**Researcher:** The target is the ribonuclease P protein component from Chloroflexota: MEKKFRLRKSKDFLQFRSGRKTYSDQLLRILFRFNCTSFSRVGFSVGKNVGNAVTRNRIKRRLREIVVLSDLLSSFQGDLIIIAKPNSGKSSFDDIRNSLISLVKRI

The starting nanobody, numbered sequentially along its chain, is: QVQLQESGGGLEQPGGSLRLSCATSGVTSPPLYMGWYRQAPGKQRELVATFNREGTIYYADFVEGRFTISRDNAKNTVYLQMNGLRPEDTAVYYCHAFLDEPGTFFAVAYWGQGTQVTVSS

This is the structural model for those sequences.
Amino acid sequence: MEKKFRLRKSKDFLQFRSGRKTYSDQLLRILFRFNCTSFSRVGFSVGKNVGNAVTRNRIKRRLREIVVLSDLLSSFQGDLIIIAKPNSGKSSFDDIRNSLISLVKRI
Amino acid sequence: QVQLQESGGGLEQPGGSLRLSCATSGVTSPPLYMGWYRQAPGKQRELVATFNREGTIYYADFVEGRFTISRDNAKNTVYLQMNGLRPEDTAVYYCHAFLDEPGTFFAVAYWGQGTQVTVSS
Repeated sequence: MEKKFRLRKSKDFLQFRSGRKTYSDQLLRILFRFNCTSFSRVGFSVGKNVGNAVTRNRIKRRLREIVVLSDLLSSFQGDLIIIAKPNSGKSSFDDIRNSLISLVKRI
Repeated sequence: QVQLQESGGGLEQPGGSLRLSCATSGVTSPPLYMGWYRQAPGKQRELVATFNREGTIYYADFVEGRFTISRDNAKNTVYLQMNGLRPEDTAVYYCHAFLDEPGTFFAVAYWGQGTQVTVSS
């Protein structure tokens, strides 16, 4: 992923320079920061190292589905960035779900 | 500004029916997800029913075919038809929308104020 072409993501990542927490496993990395708003927000980062466009869109869709169906945004107050690692492109929905739930619990 | 307003809650007998409505405004693109959650006193909020942008519908297992989610895009309204009501369905029902936030790569969950559904025992 070309970091310099993520202008919008780069601005949003600047909010994570202080007070952030980072957790990861074999499938995902998450970045978390408390925010001062009444909303929890989530960003999804699925880079070219995960697979082709079809694979990346599928993984992003799965991550969104897990967030909604498991109501993960009620589990914290802040901004969350979910970063897919290459292994997630080959993993089942259940493996990705269990990874994300486990990582969010460590916040 | 995104706003969700629920209506249609009330008191019902076991086996009865209610239709909840959620009027939406300020939504400029199709939501990633939209639907209903509920929260009974002293319990965690739980999914009831939702649909994604592609039209795939998800129901919680406890729904057991009794509830139907639908939408009227012309009226910007989402419905929950609740049939076969049970005392266990007593809760505050919240409209929920999961939307891309313009100008960022974040998505945000929006919630209505909730509407009370009470099913007498």

**Modeller:** All structures and binding outcomes here are computed estimates, untested by experiment.

**Researcher:** How does D100→P, in the binder's CDR3, change binding?

**Modeller:** It erodes predicted binding, so the starting design remains our baseline. Neither residue holds a steady contact with the target, but the pose changes. Proline may restrict the loop's shape.

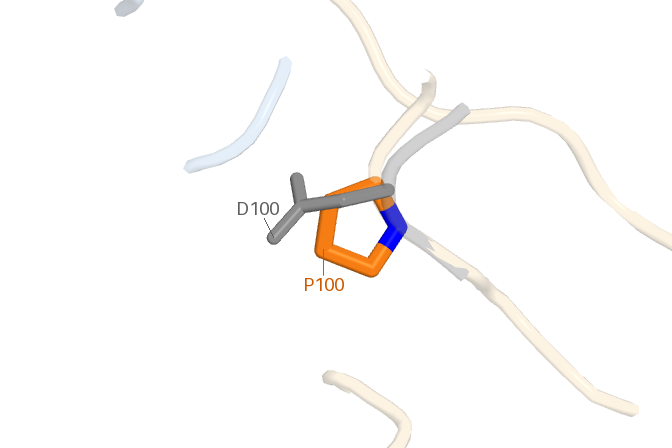
D100→P, with the old binder laid onto the new pose and no target residue near enough to draw; close-ups show old side chains gray, new ones orange and target residues blue. Throughout, dashed lines are the polar contacts of just the one model drawn; some don't hold up in repeat predictions, and the text doesn't count them.

**Researcher:** Is the design with F98→I and F105→Y, both in CDR3, a poorer binder?

**Modeller:** Yes, it is predicted to be far poorer, with no reliable pose. In the baseline, F98 rests on a hydrophobic patch of target V42, F44, V67, V68 and L73, while F105 contacts target R8, K9, D12, F13, G43 and I81. Losing one ring or adding a hydroxyl to the other could spoil the fit.

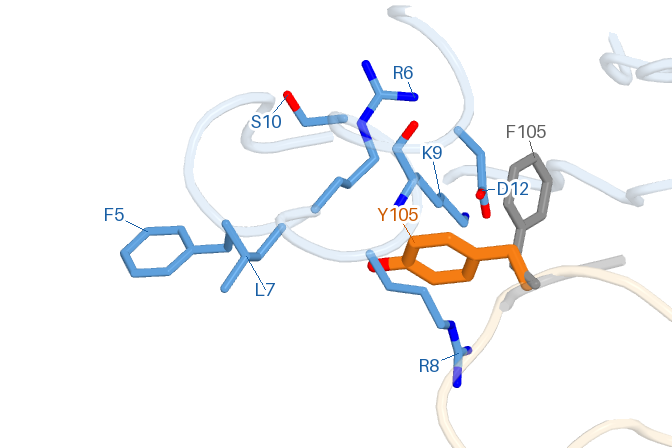
F105→Y, laid onto the earlier pose, near target R8, K9 and D12.

**Researcher:** Is F98→L with F105→I going to bind worse?

**Modeller:** Yes, worse in the prediction. Binder L98 keeps only target V68, while I105 keeps target G43 and I81 but loses the backbone hydrogen bond to D12. Hydrophobicity alone seems insufficient without the rings' reach, though the two effects can't be separated.

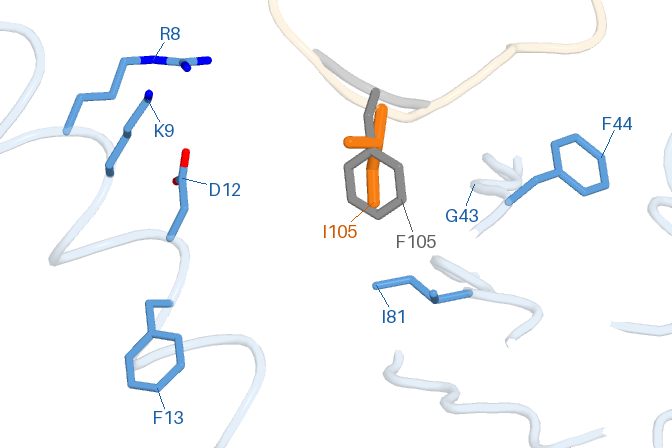
F105→I among target D12, F13, G43 and I81.

**Researcher:** After A107→G in CDR3, how well does it bind?

**Modeller:** Far less well, the prediction suggests. Binder A107 makes a backbone-to-backbone hydrogen bond with target V42, and the glycine design has no dependable pose. Glycine can make that bond too, but its flexibility may leave the backbone poorly organised for it.

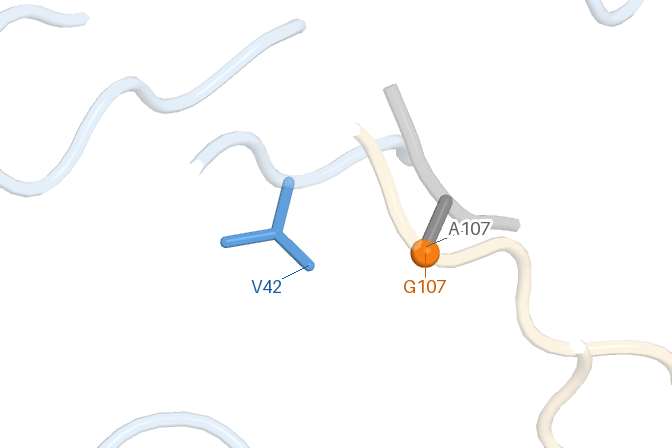
A107→G beside target V42.

**Researcher:** Would you expect F105→R to destabilise the complex?

**Modeller:** Yes, I expect it to be greatly destabilised, and its pose is uncertain. A positive charge replaces the ring lying against target F13 and I81, and target R8 and K9 may repel it.

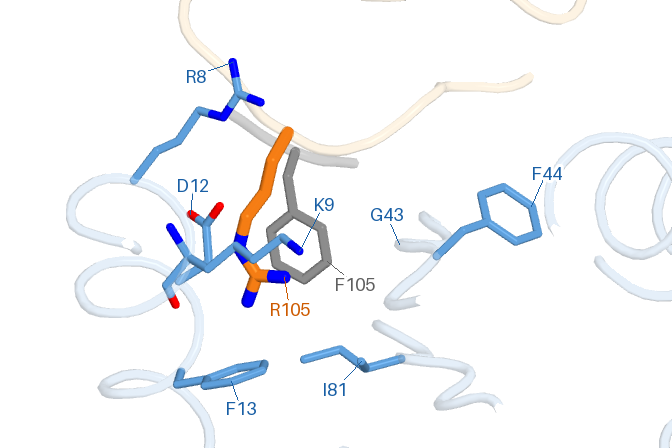
F105→R, laid onto the earlier pose, near target R8, K9, F13 and I81.

**Researcher:** Would F105→R together with neighbouring F106→Y loosen the binder's hold?

**Modeller:** Yes, the predicted hold loosens greatly, with no trustworthy pose. Binder F106 normally lies against target D12, F16, R41, V42, G43, D79 and I81. Since F105→R fares badly alone, I can only say that tyrosine doesn't rescue it.

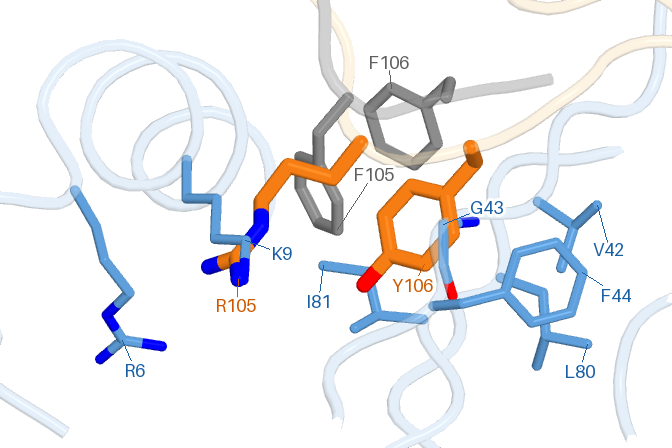
F105→R and F106→Y, laid onto the earlier pose, near target K9, V42 and I81.

**Researcher:** Briefly, what does Y33→F in CDR1 do to binding?

**Modeller:** It boosts predicted binding, and this design becomes the baseline. Both rings lie against R64, E65 and V68 on a target helix, while binder Y58 loses contact with target E65. Those contacts don't explain the gain; perhaps the hydroxyl is costly to bury.

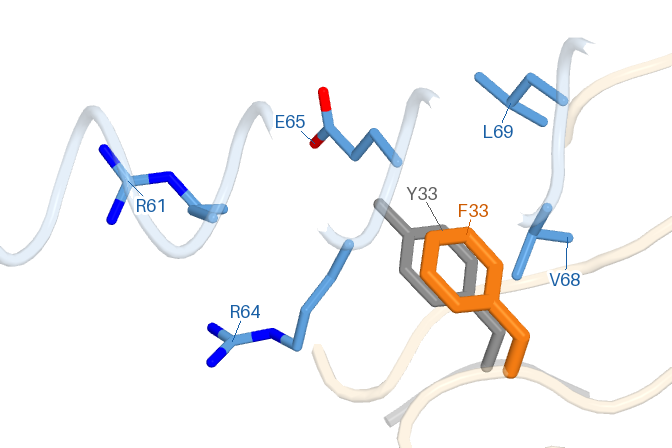
Y33→F beside target R64, E65 and V68.

**Researcher:** Is the V108→I design a poorer binder than this baseline?

**Modeller:** No, it is predicted to be equivalent, so valine stays. Either side chain at this CDR3 position touches target F39 and R41, and the extra carbon finds no new partner.

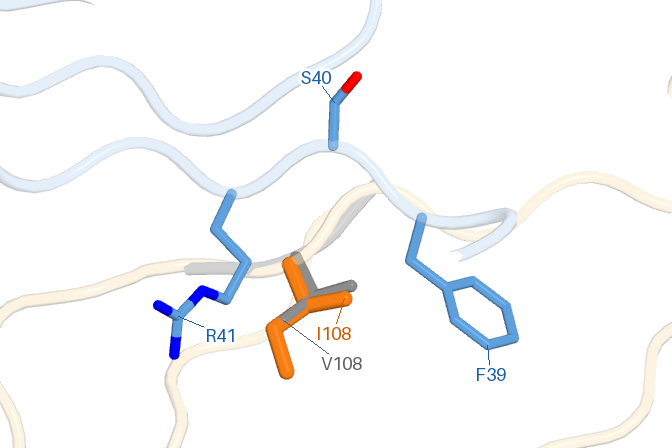
V108→I beside target F39, S40 and R41.

**Researcher:** Is F33→R going to bind the target worse?

**Modeller:** Yes, far worse as modelled, and the binder can't be placed reliably. Arginine removes the ring from the target helix. It could in principle pair with target E65, but may suit neighbouring R64 and hydrophobic V68 poorly.

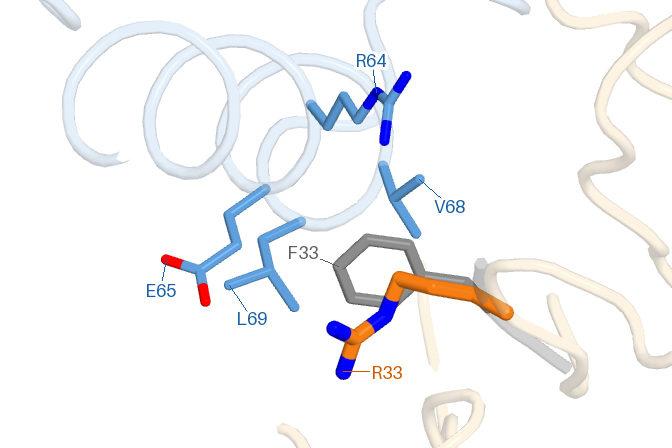
F33→R near target R64, E65, V68 and L69.

**Researcher:** How well does it bind after A109→Q in CDR3?

**Modeller:** About as well as before, by prediction, so alanine stays. Glutamine keeps contact with target L73 but loses the backbone hydrogen bond to S40. Among other shifts, binder R45 gains a salt bridge to target D71 and a hydrogen bond to S74, while binder R53 approaches the like-charged target R64. Gains and losses may cancel.

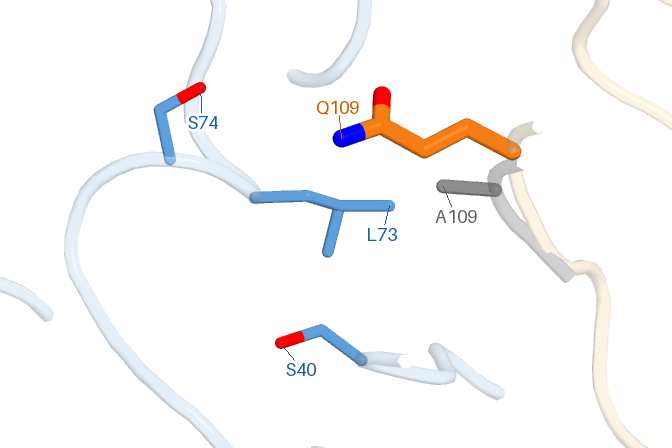
A109→Q near target S40, L73 and S74.

**Researcher:** Would you expect L32→D in CDR1, with F106→R, to destabilise the complex?

**Modeller:** Yes, it is predicted to be much less stable, with no convincing pose. Binder L32 touches target R64, which aspartate might suit. Arginine at 106, however, replaces a ring against target V42 and I81 and brings positive charge near R41. I suspect that substitution, but neither is tried alone.

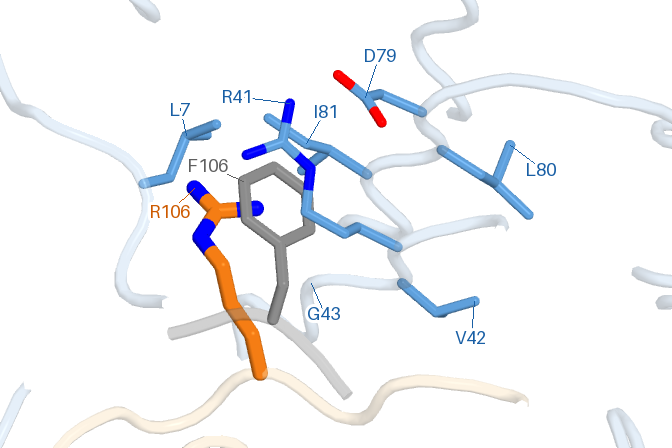
F106→R near target R41, V42, D79 and I81.

**Researcher:** Would A109→Y loosen the hold on the target?

**Modeller:** Yes, the modelled hold loosens. Tyrosine reaches target V68 and D71 and hydrogen-bonds to the backbone of V67, but the backbone bond to S40 goes. Binder L47, F98 and Y110 also lose contacts with target D71, L73 and F39, respectively. The bulky ring seems to displace its neighbours.

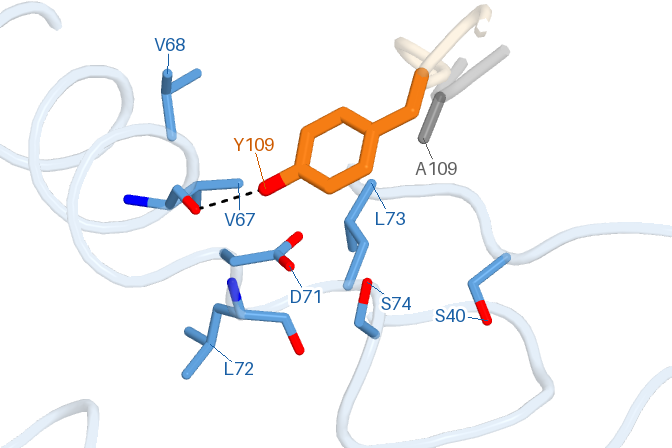
A109→Y among target S40, V67, V68, D71 and L73.

**Researcher:** How does L32→I change binding?

**Modeller:** It leaves predicted binding about as is, and leucine stays. Both isomers lean on target R64. Binder F33 gains contact with target L69, without evident benefit.

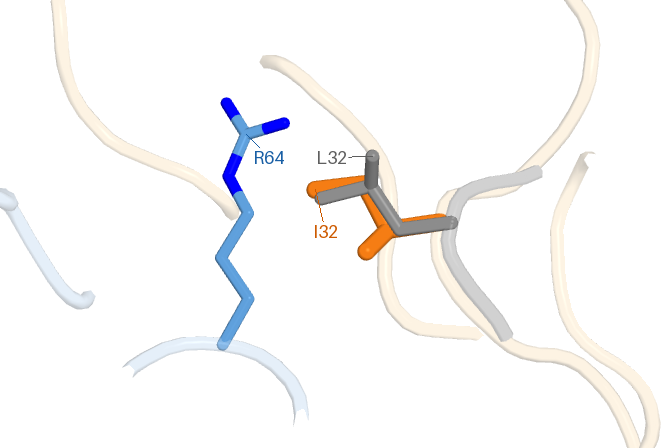
L32→I beside target R64.

**Researcher:** Is the A107→E design a poorer binder than the baseline?

**Modeller:** No, it is a better binder by prediction, and E107 joins F33 in the baseline. Glutamate keeps the backbone bond to target V42, lies against F44 and forms a salt bridge with R64. Binder F98 trades target F44 and V67 for R64. The gain plausibly comes from adding a complementary charge while preserving the backbone pairing.

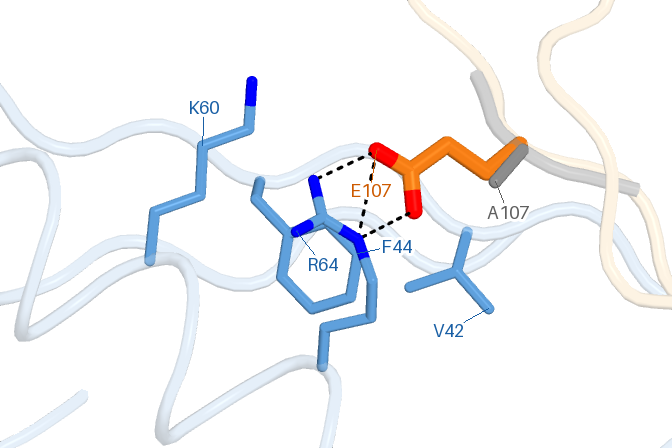
A107→E with target V42, F44, K60 and R64.

**Researcher:** Is T104→Y in CDR3 going to bind worse?

**Modeller:** No, about equally in the prediction, so threonine stays. It only grazes target D12, whereas tyrosine rests against target R8. Binder E101 loses its salt bridge to target R41, however, which may offset the new contact.

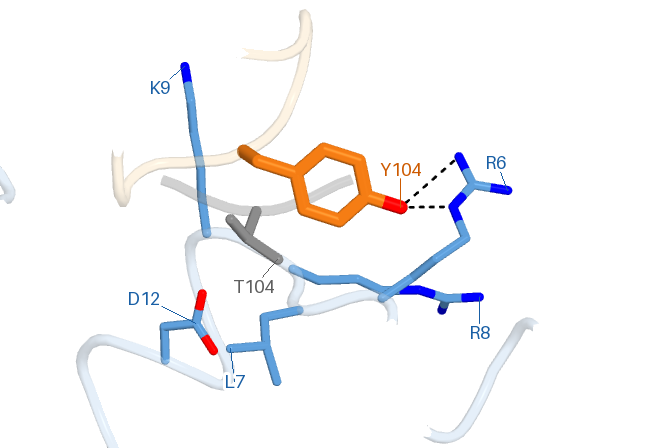
T104→Y near target R8, K9 and D12.

**Researcher:** After F98→W, how well does it bind?

**Modeller:** Less well than before, as modelled. Tryptophan keeps phenylalanine's partners and adds target F44 and V67, while binder R45 loses contact with target S74. The contacts don't readily explain the decline; the larger ring may crowd the patch.

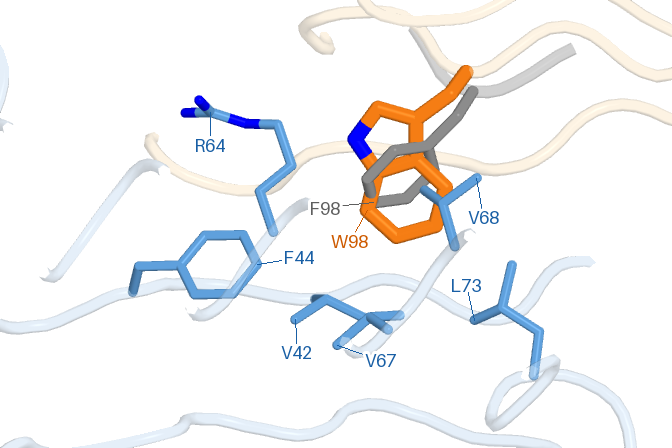
F98→W among target V42, F44, R64, V67, V68 and L73.

**Researcher:** Would you expect G103→S with F106→G, both in CDR3, to destabilise the complex?

**Modeller:** Yes, I expect severe destabilisation, and no clear pose emerges. Binder G103 merely brushes target R8, while F106 covers target strand residues including V42 and I81. Removing that ring is the likelier cause, although serine could also alter the loop.

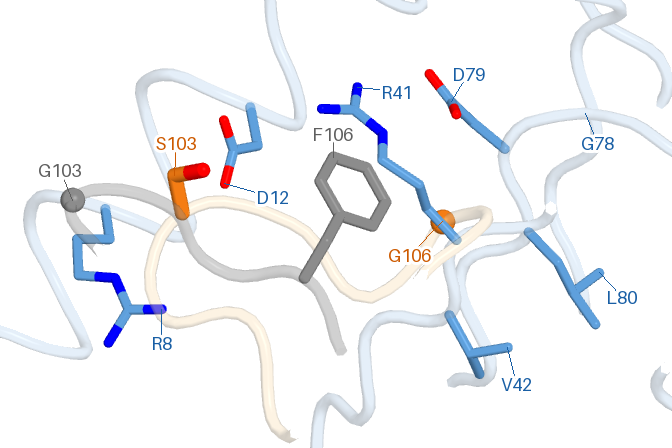
F106→G and G103→S, laid onto the earlier pose, near target R8, D12, R41 and D79.

**Researcher:** Would Y58→R in CDR2, together with A109→S, loosen the hold?

**Modeller:** No, the predicted hold tightens, and both substitutions are kept. Binder R58 retains contact with target L69 and adds a salt bridge to E65. Binder S109 loses the backbone bond to target S40 and only skims L73. In the framework, R45 gains a salt bridge to target D71 and a hydrogen bond to S74, while L47 loses contacts with target L69 and D71. The new charge pairs may explain the gain, but neither substitution can take sole credit.

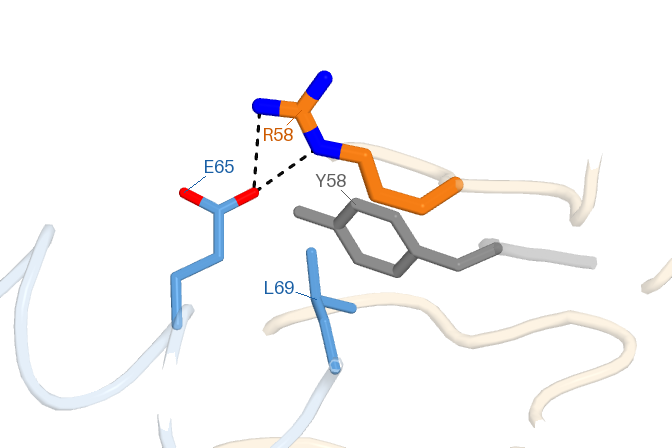
Y58→R beside target E65 and L69.

**Researcher:** Which design is best overall?

**Modeller:** The one carrying Y33→F, Y58→R, A107→E and A109→S. It is predicted to bind far better than the start, with a confidently modelled interface: QVQLQESGGGLEQPGGSLRLSCATSGVTSPPLFMGWYRQAPGKQRELVATFNREGTIRYADFVEGRFTISRDNAKNTVYLQMNGLRPEDTAVYYCHAFLDEPGTFFEVSYWGQGTQVTVSS

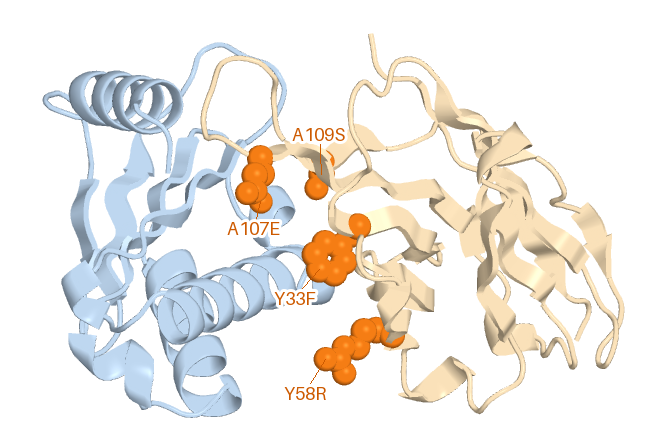
The whole final complex, with the target pale blue, the binder pale orange and side chains that differ from the start as orange spheres.

**Researcher:** What does this target want from a binder?

**Modeller:** The predictions favour a CDR3 with phenylalanines at 98, 105 and 106. The first fits the hydrophobic patch around target V68 and L73, and the others cover the surface around target G43 and I81. Binder position 107 pairs its backbone with target V42, and glutamate there also reaches target R64.

Along the target helix, they favour phenylalanine at binder 33 and, at least alongside S109, arginine at binder 58 facing target E65. Binder positions 32 and 108 tolerate isoleucine, and 104 tolerates tyrosine, without gain.

They argue against arginine at binder 33 or 105, proline at 100, glycine at 107, tryptophan at 98 and tyrosine at 109. Designs that shrink F98 or replace F106 also fare poorly, though always with another substitution present. Overall, they favour well-fitted rings and complementary charges over simply adding contacts.